The target is a response regulator receiver from Chitinophagaceae.

Target sequence: MTKKILLAEDDYDDQEFFYNVLTARTDAAILHAVENGEEVIQFLNDTTTLPDVIILDQNMPKQNGLQTLCLLKGNDRYAHIPVVIYSTYTNELLEAQCSSLGALMTAVKPVDKKGYNDMIDQILAGISSFSTH

Starting binder: DEEEDKRILRRLSEIRRELRRLLERAEENEELRRELRELLVIVREIKEEVKERLRRFERRRRFRRGRFGGGHRFDRER

Predicted starting complex, target first:
């Protein structure tokens, strides 16, 4: 079953690369991509199909990943959707903040195809464990 | 300057795509693969710095327009 991803990523080259990595897979696909956290909320309010997971770049204009995570987990309609924060840099503070707010995981933003595939494998495994409860 | 930074971003994107292509072709040469990944990280870091510079330029431009609310759209005082 193909998992639907909502991607928030303001760098078009990174969006395109993520899409291209997914074209070789059958277990996940991008439902939609947006450029900031405000657009994440707008899409969810307008869509008839909710994503199976939301992946947020921490470093986005207007509304960053942590701010968006907080809003999603505070909204009864969207709080159940697993959220992944990925960032060029991670540290114990960012990881703790993401965990405290209920993120599925925090990842270092990959730089190559193998890295993206490894991250996607981890996300999909996490969704399976998450959904049973 | 803004136009130069945009041109730099395009060049960095081209470099990153070429490095990714080379990485896919490096197959069993693990030392080369490691070095290409390191270059990808460096290019990513530079790209993020240039993007942040452009975001600051755009915020200053929007601030001038917004503060001037009238500077560009309201000429009643100018």
């Amino acid at each position: 079953m193909t998992k639907k991803i909502l991607l928030a990523e303001d760098d078009y080259d990174d969006q395109e690369f993520f899409y291209n990595v997914l074209t070789a897979r059958t277990d996940a696909a991008i439902l939609h991509a947006v450029e900031n956290g405000e657009e994440v909320i707008q899409f969810l309010n307008d869509t008839t199909t909710l994503p199976d997971v939301i992946i947020l770049d921490q470093n986005m204009p207007k509304q960053n990943g942590l701010q968006t995570l907080c809003l999603l987990k505070g909204n009864d309609r969207y709080a159940h959707i697993p959220v992944v924060i990925y960032s060029t840099y991670t540290n114990e503070l960012l990881e703790a903040q993401c965990s405290s707010l209920g993120a599925l995981m925090t990842a270092v933003k990959p730089v190559d195809k193998k890295g993206y595939n490894d991250m996607i494998d981890q996300i999909l495994a996490g969704i399976s464990s998450f959904s049973t409860h | 300057d803004e136009e130069e930074d945009k041109r730099i971003l395009r060049r960095l994107s081209e470099i990153r795509r070429e490095l990714r292509r080379l990485l896919e072709r490096a197959e069993e040469n693990e030392e080369l693969r490691r070095e290409l990944r390191e270059l990808l990280v460096i290019v990513r870091e530079i790209k993020e710095e240039v993007k942040e510079r452009l975001r600051r330029f755009e915020r200053r431009r929007r601030f001038r327009r917004g503060r001037f609310g009238g500077g560009h759209r309201f000429d009643r005082e100018r």

All structures and outcomes here are computed predictions, not measurements, and real binding may differ.

## Mutant 1: S13N, L40A, R44L

In the starting binder, S13 hydrogen-bonds to target D13, L40 rests on target V111, and R44 lies against target T88 and V111. Together, the changes are predicted to improve binding, making this the running best. N13 and A40 keep the same partners, while L44 meets target T88 and K109. Smaller side chains may fit better here, though no single change can be credited.

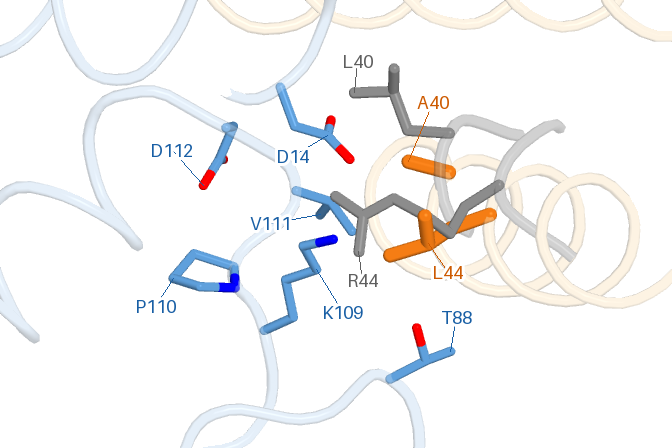
R44L and L40A near target T88, K109 and V111, with old side chains gray, new ones orange and target residues blue. Here and below, any dashes link polar atoms that lie close in one sampled model; the text counts only contacts that most of the models share.

## Mutant 2: R33Q

Binder R33 has just gained a salt bridge to target D112. Replacing it with glutamine is predicted to improve binding, and the change is carried forward. Q33 has no lasting contact with the target, so the contacts do not explain the gain.

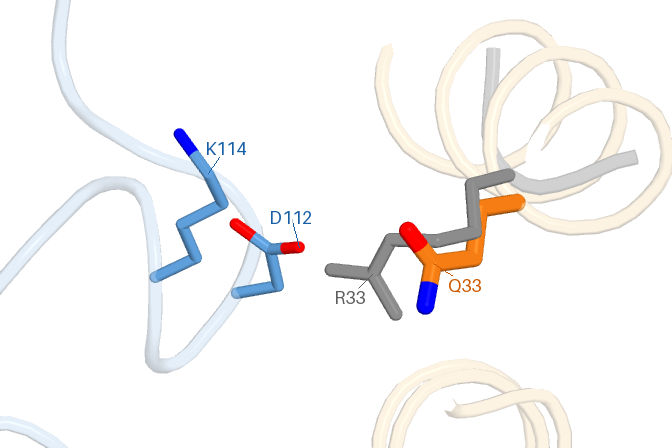
R33Q near target D112 and K114.

## Mutant 3: R37M, E48L, R55Y

Binder R37 pairs with target D112, E48 touches target T88 near the like-charged D14, and R55 engages target D10 and the N59 backbone. This mutant is predicted to impair binding severely. It cannot be placed reliably on the target, perhaps because salt bridges at widely separated points disappear together.

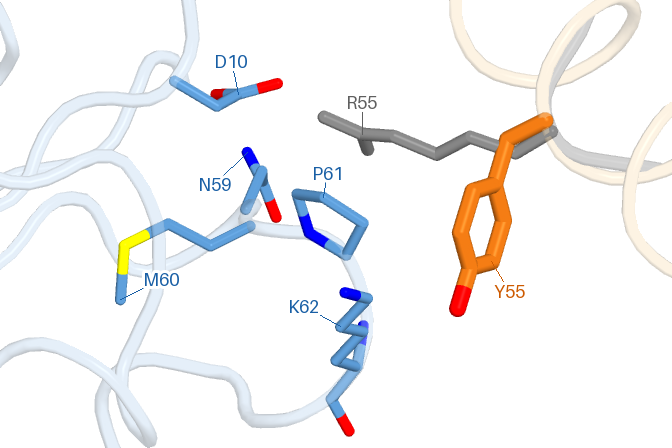
R55Y, overlaid on the earlier pose, near target D10 and N59.

## Mutant 4: E52S

E52, on the binder's second helix, has no regular partner on the target. Serine leaves predicted binding about the same and is not kept. S52 finds no partner either, which probably explains the indifference.

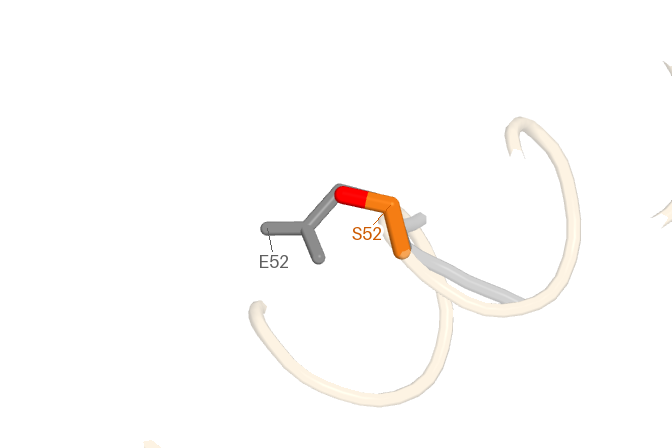
E52S, with no target residue close enough to draw.

## Mutant 5: L23F, E45D, R55S

Binder L23 leans on target D112, E45 on target Y89, and R55 bridges to target D10. The changes are predicted to impair binding greatly, and no dependable complex emerges. Serine may be too short to reach D10, although the other changes could also be responsible.

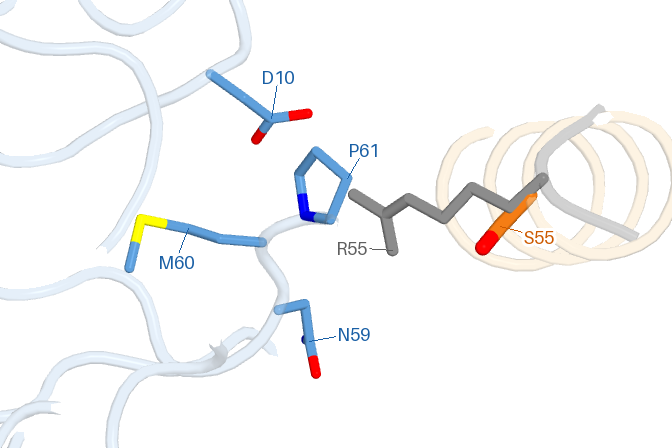
R55S, overlaid on the earlier pose, beside target D10 and N59.

## Mutant 6: R16H, R20E, R37A

Binder R16 pairs with target D13 and D14, R20 with target D13 while touching F17, and R37 with target D112. Predicted binding is heavily impaired, with the binder's position left uncertain. Stripping positive charge from opposite an acidic surface, and adding a carboxylate, probably trades attraction for repulsion.

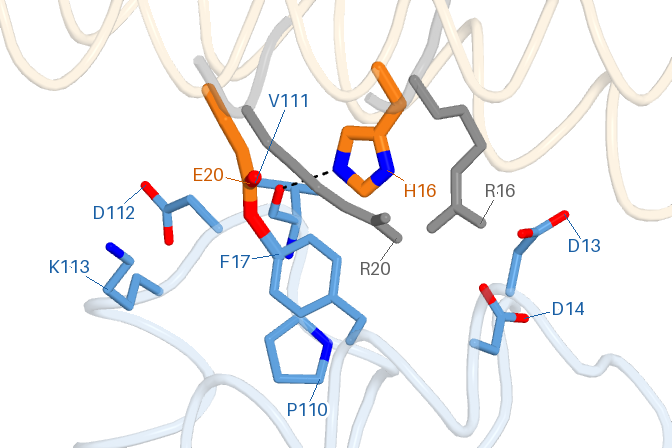
R20E and R16H near target D13, D14 and F17.

## Mutant 7: L23I

L23, on the binder's first helix, sits against target D112. Isoleucine is predicted to make little difference to binding, so leucine stays. I23 preserves the contact, suggesting that either branching pattern fits.

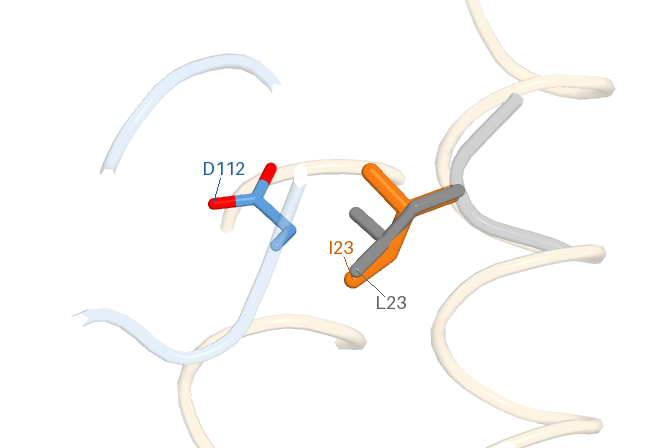
L23I beside target D112.

## Mutant 8: R16K, L23S, E24H, E45K

Binder R16 bridges target D13 and D14, L23 meets target D112, E24 grazes target K113, and E45 touches target Y89. The combination is predicted to impair binding sharply. K16 keeps only D14, S23 hardly reaches D112, and binder R20 loses its bridge to target D13. These losses seem to outweigh K45's added contact with target T88.

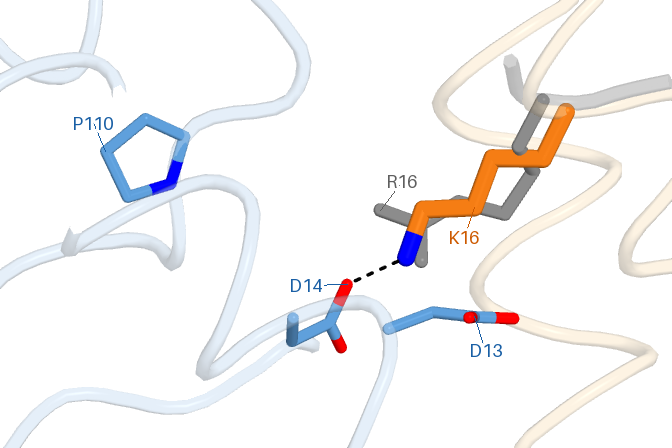
R16K near target D13 and D14.

## Mutant 9: E45H, E48D, K51R, F74E

Binder E45 and E48 touch target Y89 and T88 respectively, K51 pairs with target D10 and D11, and F74 lies in a loop without a steady partner. Predicted binding is essentially unchanged, and the running best stands. H45 and D48 gain hydrogen bonds to Y89 and T88, and R51 adds target E9. Its closeness to the target's positive K109 may offset these gains.

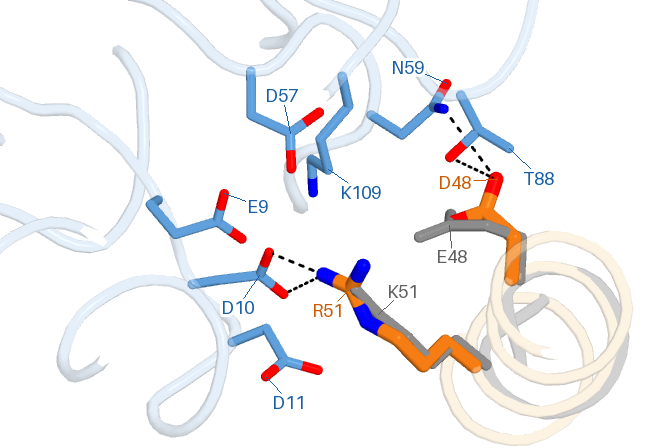
K51R and E48D among target E9, D10, D11, T88 and K109.

## Mutant 10: R37L, E45L, E48I, R55N

Binder R37 and R55 form salt bridges with target D112 and D10, while E45 and E48 lie against target Y89 and T88. Replacing them is predicted to impair binding drastically, leaving no trustworthy placement. As in mutant 3, removing both arginines may unmoor the second helix.

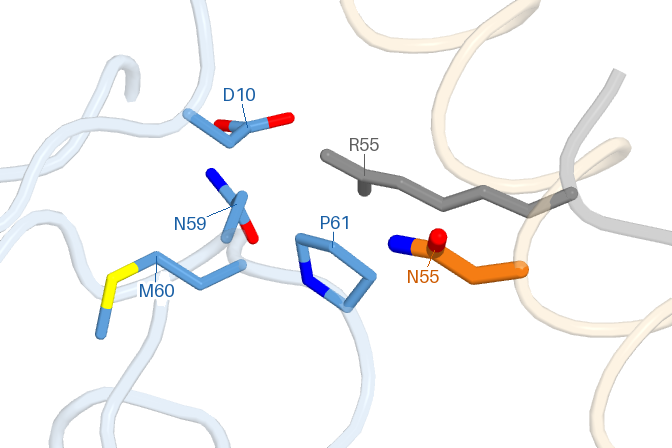
R55N near target D10, N59 and P61.

## Mutant 11: L23F, E24Q, V41N, R55M

Binder L23 contacts target D112, E24 and V41 brush target K113 and V111, and R55 holds target D10 and the N59 backbone. Binding is predicted to be strongly impaired, and the modelled arrangement is unreliable. Methionine cannot reproduce arginine's polar bonds, but the bulky F23, shared with mutant 5, is also a suspect.

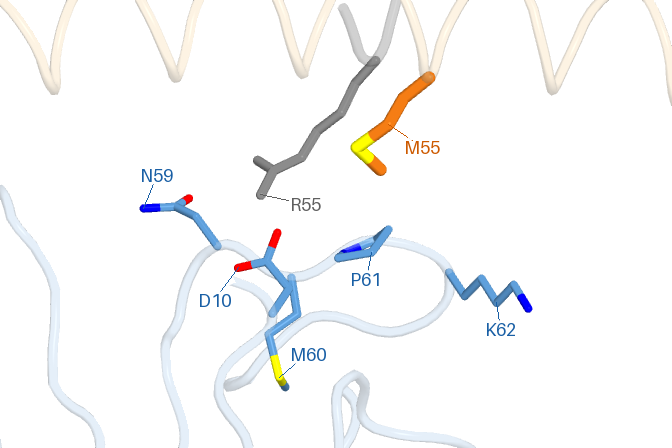
R55M beside target D10, N59 and M60.

## Mutant 12: A40R

Binder A40 nestles against target V111. This change alone is predicted to impair binding severely, with no convincing docked structure. Both leucine and alanine have been accommodated here, so arginine's length and charge probably suit this hydrophobic contact poorly.

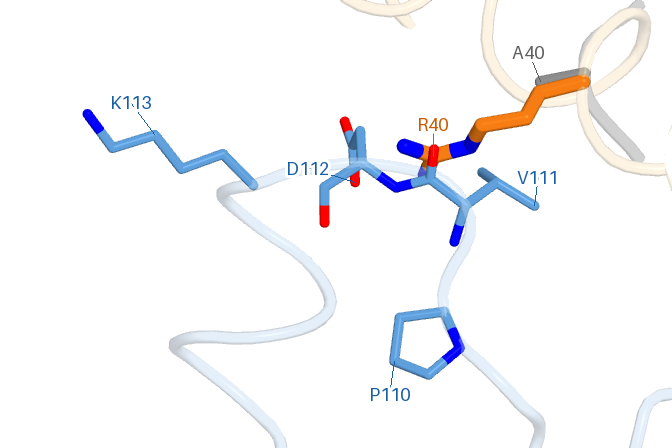
A40R, overlaid on the earlier pose, near target V111 and D112.

## Mutant 13: R16G, R37Y, L44R

Binder R16 pairs with target D13 and D14, R37 with target D112, and L44 rests on target T88. The prediction is a large impairment of binding. R44 gains bonds to target D14, Y116 and the P110 backbone, but G16 and Y37 form no salt bridges. Those losses likely dominate, and glycine may also loosen the first helix.

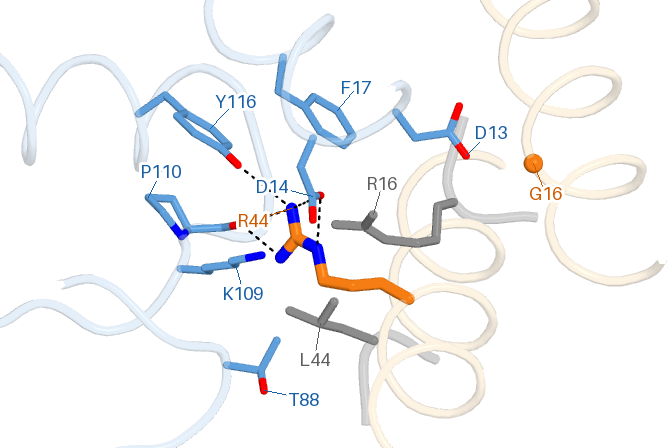
L44R and R16G near target D13, D14, P110 and Y116.

## Mutant 14: E45H, K51R, E52S, R55H

Binder E45 touches target Y89, K51 pairs with target D10 and D11, E52 is unpartnered, and R55 engages target D10 and N59. This set is predicted to improve binding and becomes the running best.

R51 bridges target E9, D10 and D57, and S52 hydrogen-bonds to target N59. H55 bonds to D10 and N59 while lying against target M60 and P61, and H45 spans target T88 and Y89. Apart from R55H, these changes appeared in mutants with little effect, so the shorter histidine may let them settle around N59. It is not tested alone, however.

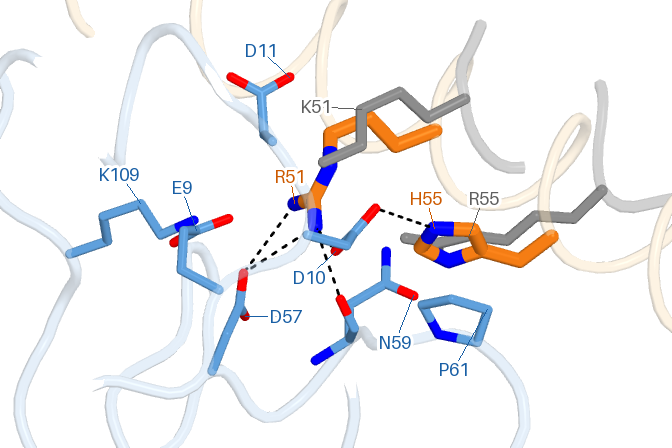
K51R and R55H among target E9, D10, D57, N59 and P61.

## Mutant 15: L9Y, R20A, R62K

Binder L9 skims target D11, R20 pairs with target D13 beside F17, and R62 bridges to target E38. The changes are predicted to impair binding. Y9 gains a hydrogen bond to D11, but A20 retains only F17 and K62 disengages. The lost salt bridges probably cost more than the new bond returns.

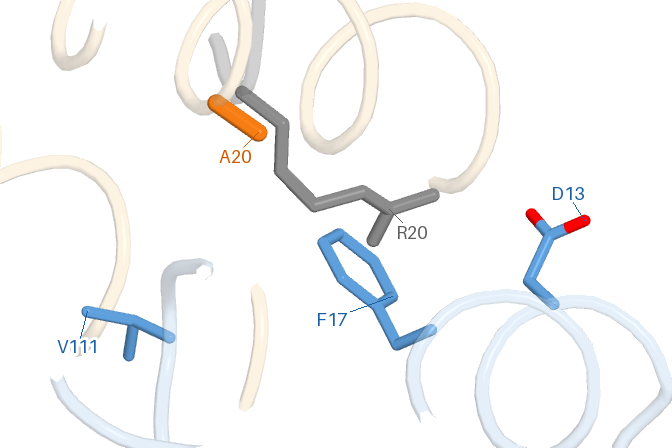
R20A near target D13 and F17.

## Mutant 16: V41T

Binder V41 makes only glancing contact with target V111. Threonine leaves predicted binding much as it was and is not adopted. T41 is similar in shape and just as peripheral, which likely explains the tolerance.

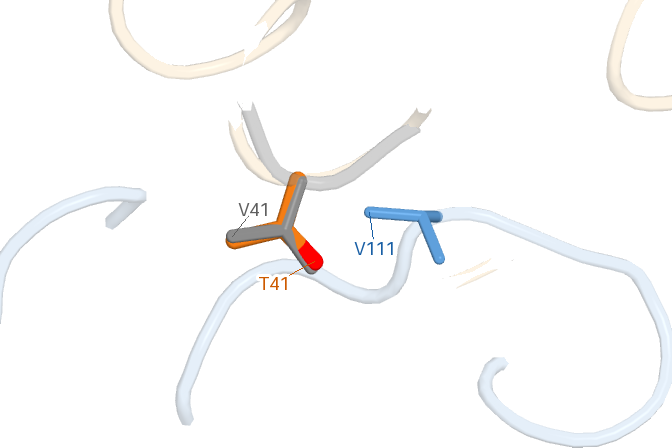
V41T beside target V111.

## Mutant 17: R37K, L44I, R51K

Binder R37 pairs with target D112, and L44 meets target T88, K109 and V111. R51 bridges target E9, D10 and D57 and also contacts D11 and the N59 backbone. These conservative changes are predicted to impair binding greatly. Both lysines keep their salt bridges, but K51 loses D11 and N59, I44 loses K109, and first-helix contacts shift. Shape appears to matter alongside charge.

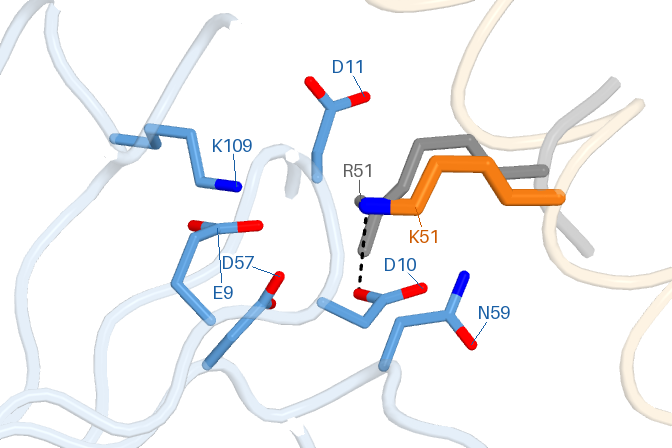
R51K among target E9, D10, D57 and N59.

## Mutant 18: L9P, L23V, A40P

Binder L9 lightly touches target D11, while L23 and A40 sit against target D112 and V111. Predicted binding is severely impaired, and no credible complex results. Proline lacks the backbone hydrogen-bond donor that helices rely on, so both helices may be distorted.

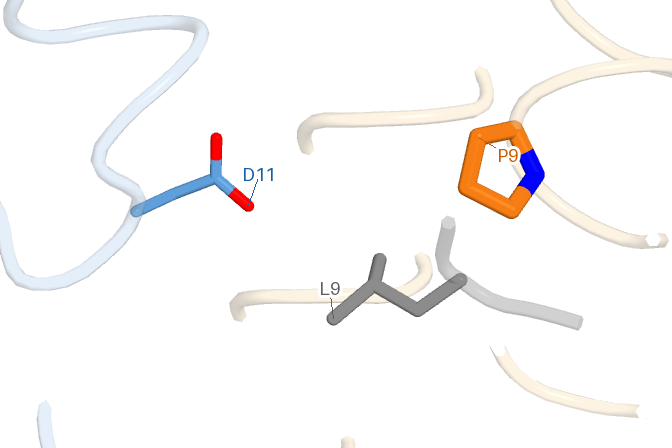
L9P, overlaid on the earlier pose, near target D11.

## What the predictions favor

Mutant 14 is the best design overall and is predicted to bind far better than the start. It carries S13N, R33Q, L40A, R44L, E45H, K51R, E52S and R55H.

Final binder: DEEEDKRILRRLNEIRRELRRLLERAEENEELQRELRELAVIVLHIKEEVRSRLHRFERRRRFRRGRFGGGHRFDRER

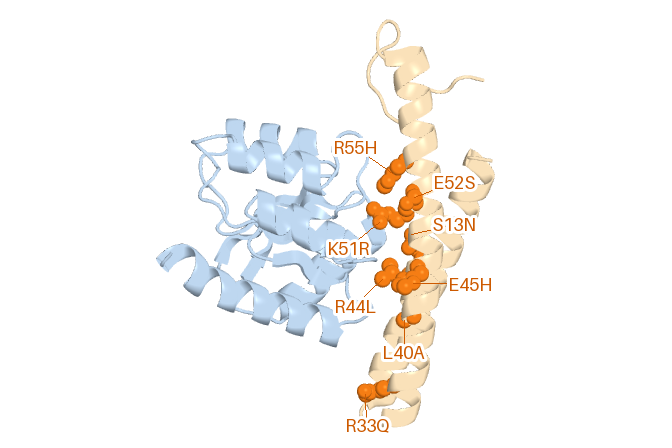
The final complex, with the target pale blue, the binder pale orange and side chains that differ from the start as orange spheres.

The predictions favor positive side chains facing this target's acidic residues. On the binder's first helix, R16, R17 and R20 surround target D13, with R16 also reaching D14. Along the second, R37 meets target D112, K47 target D11 and D14, R51 target E9, D10 and D57, and R62 target E38.

Between these charges, the favored binder places nonpolar A40 and L44 against target V111, and H45 over target T88 and Y89. Its E48, S52 and H55 supply hydrogen bonds around target N59.

Most changes came in groups, so individual preferences remain inferences. Still, the predictions argue against arginine at binder position 40, proline within the helices, and losing the arginines at 16, 20 and 37. Position 55 fares best with histidine or arginine, each able to reach both target D10 and N59.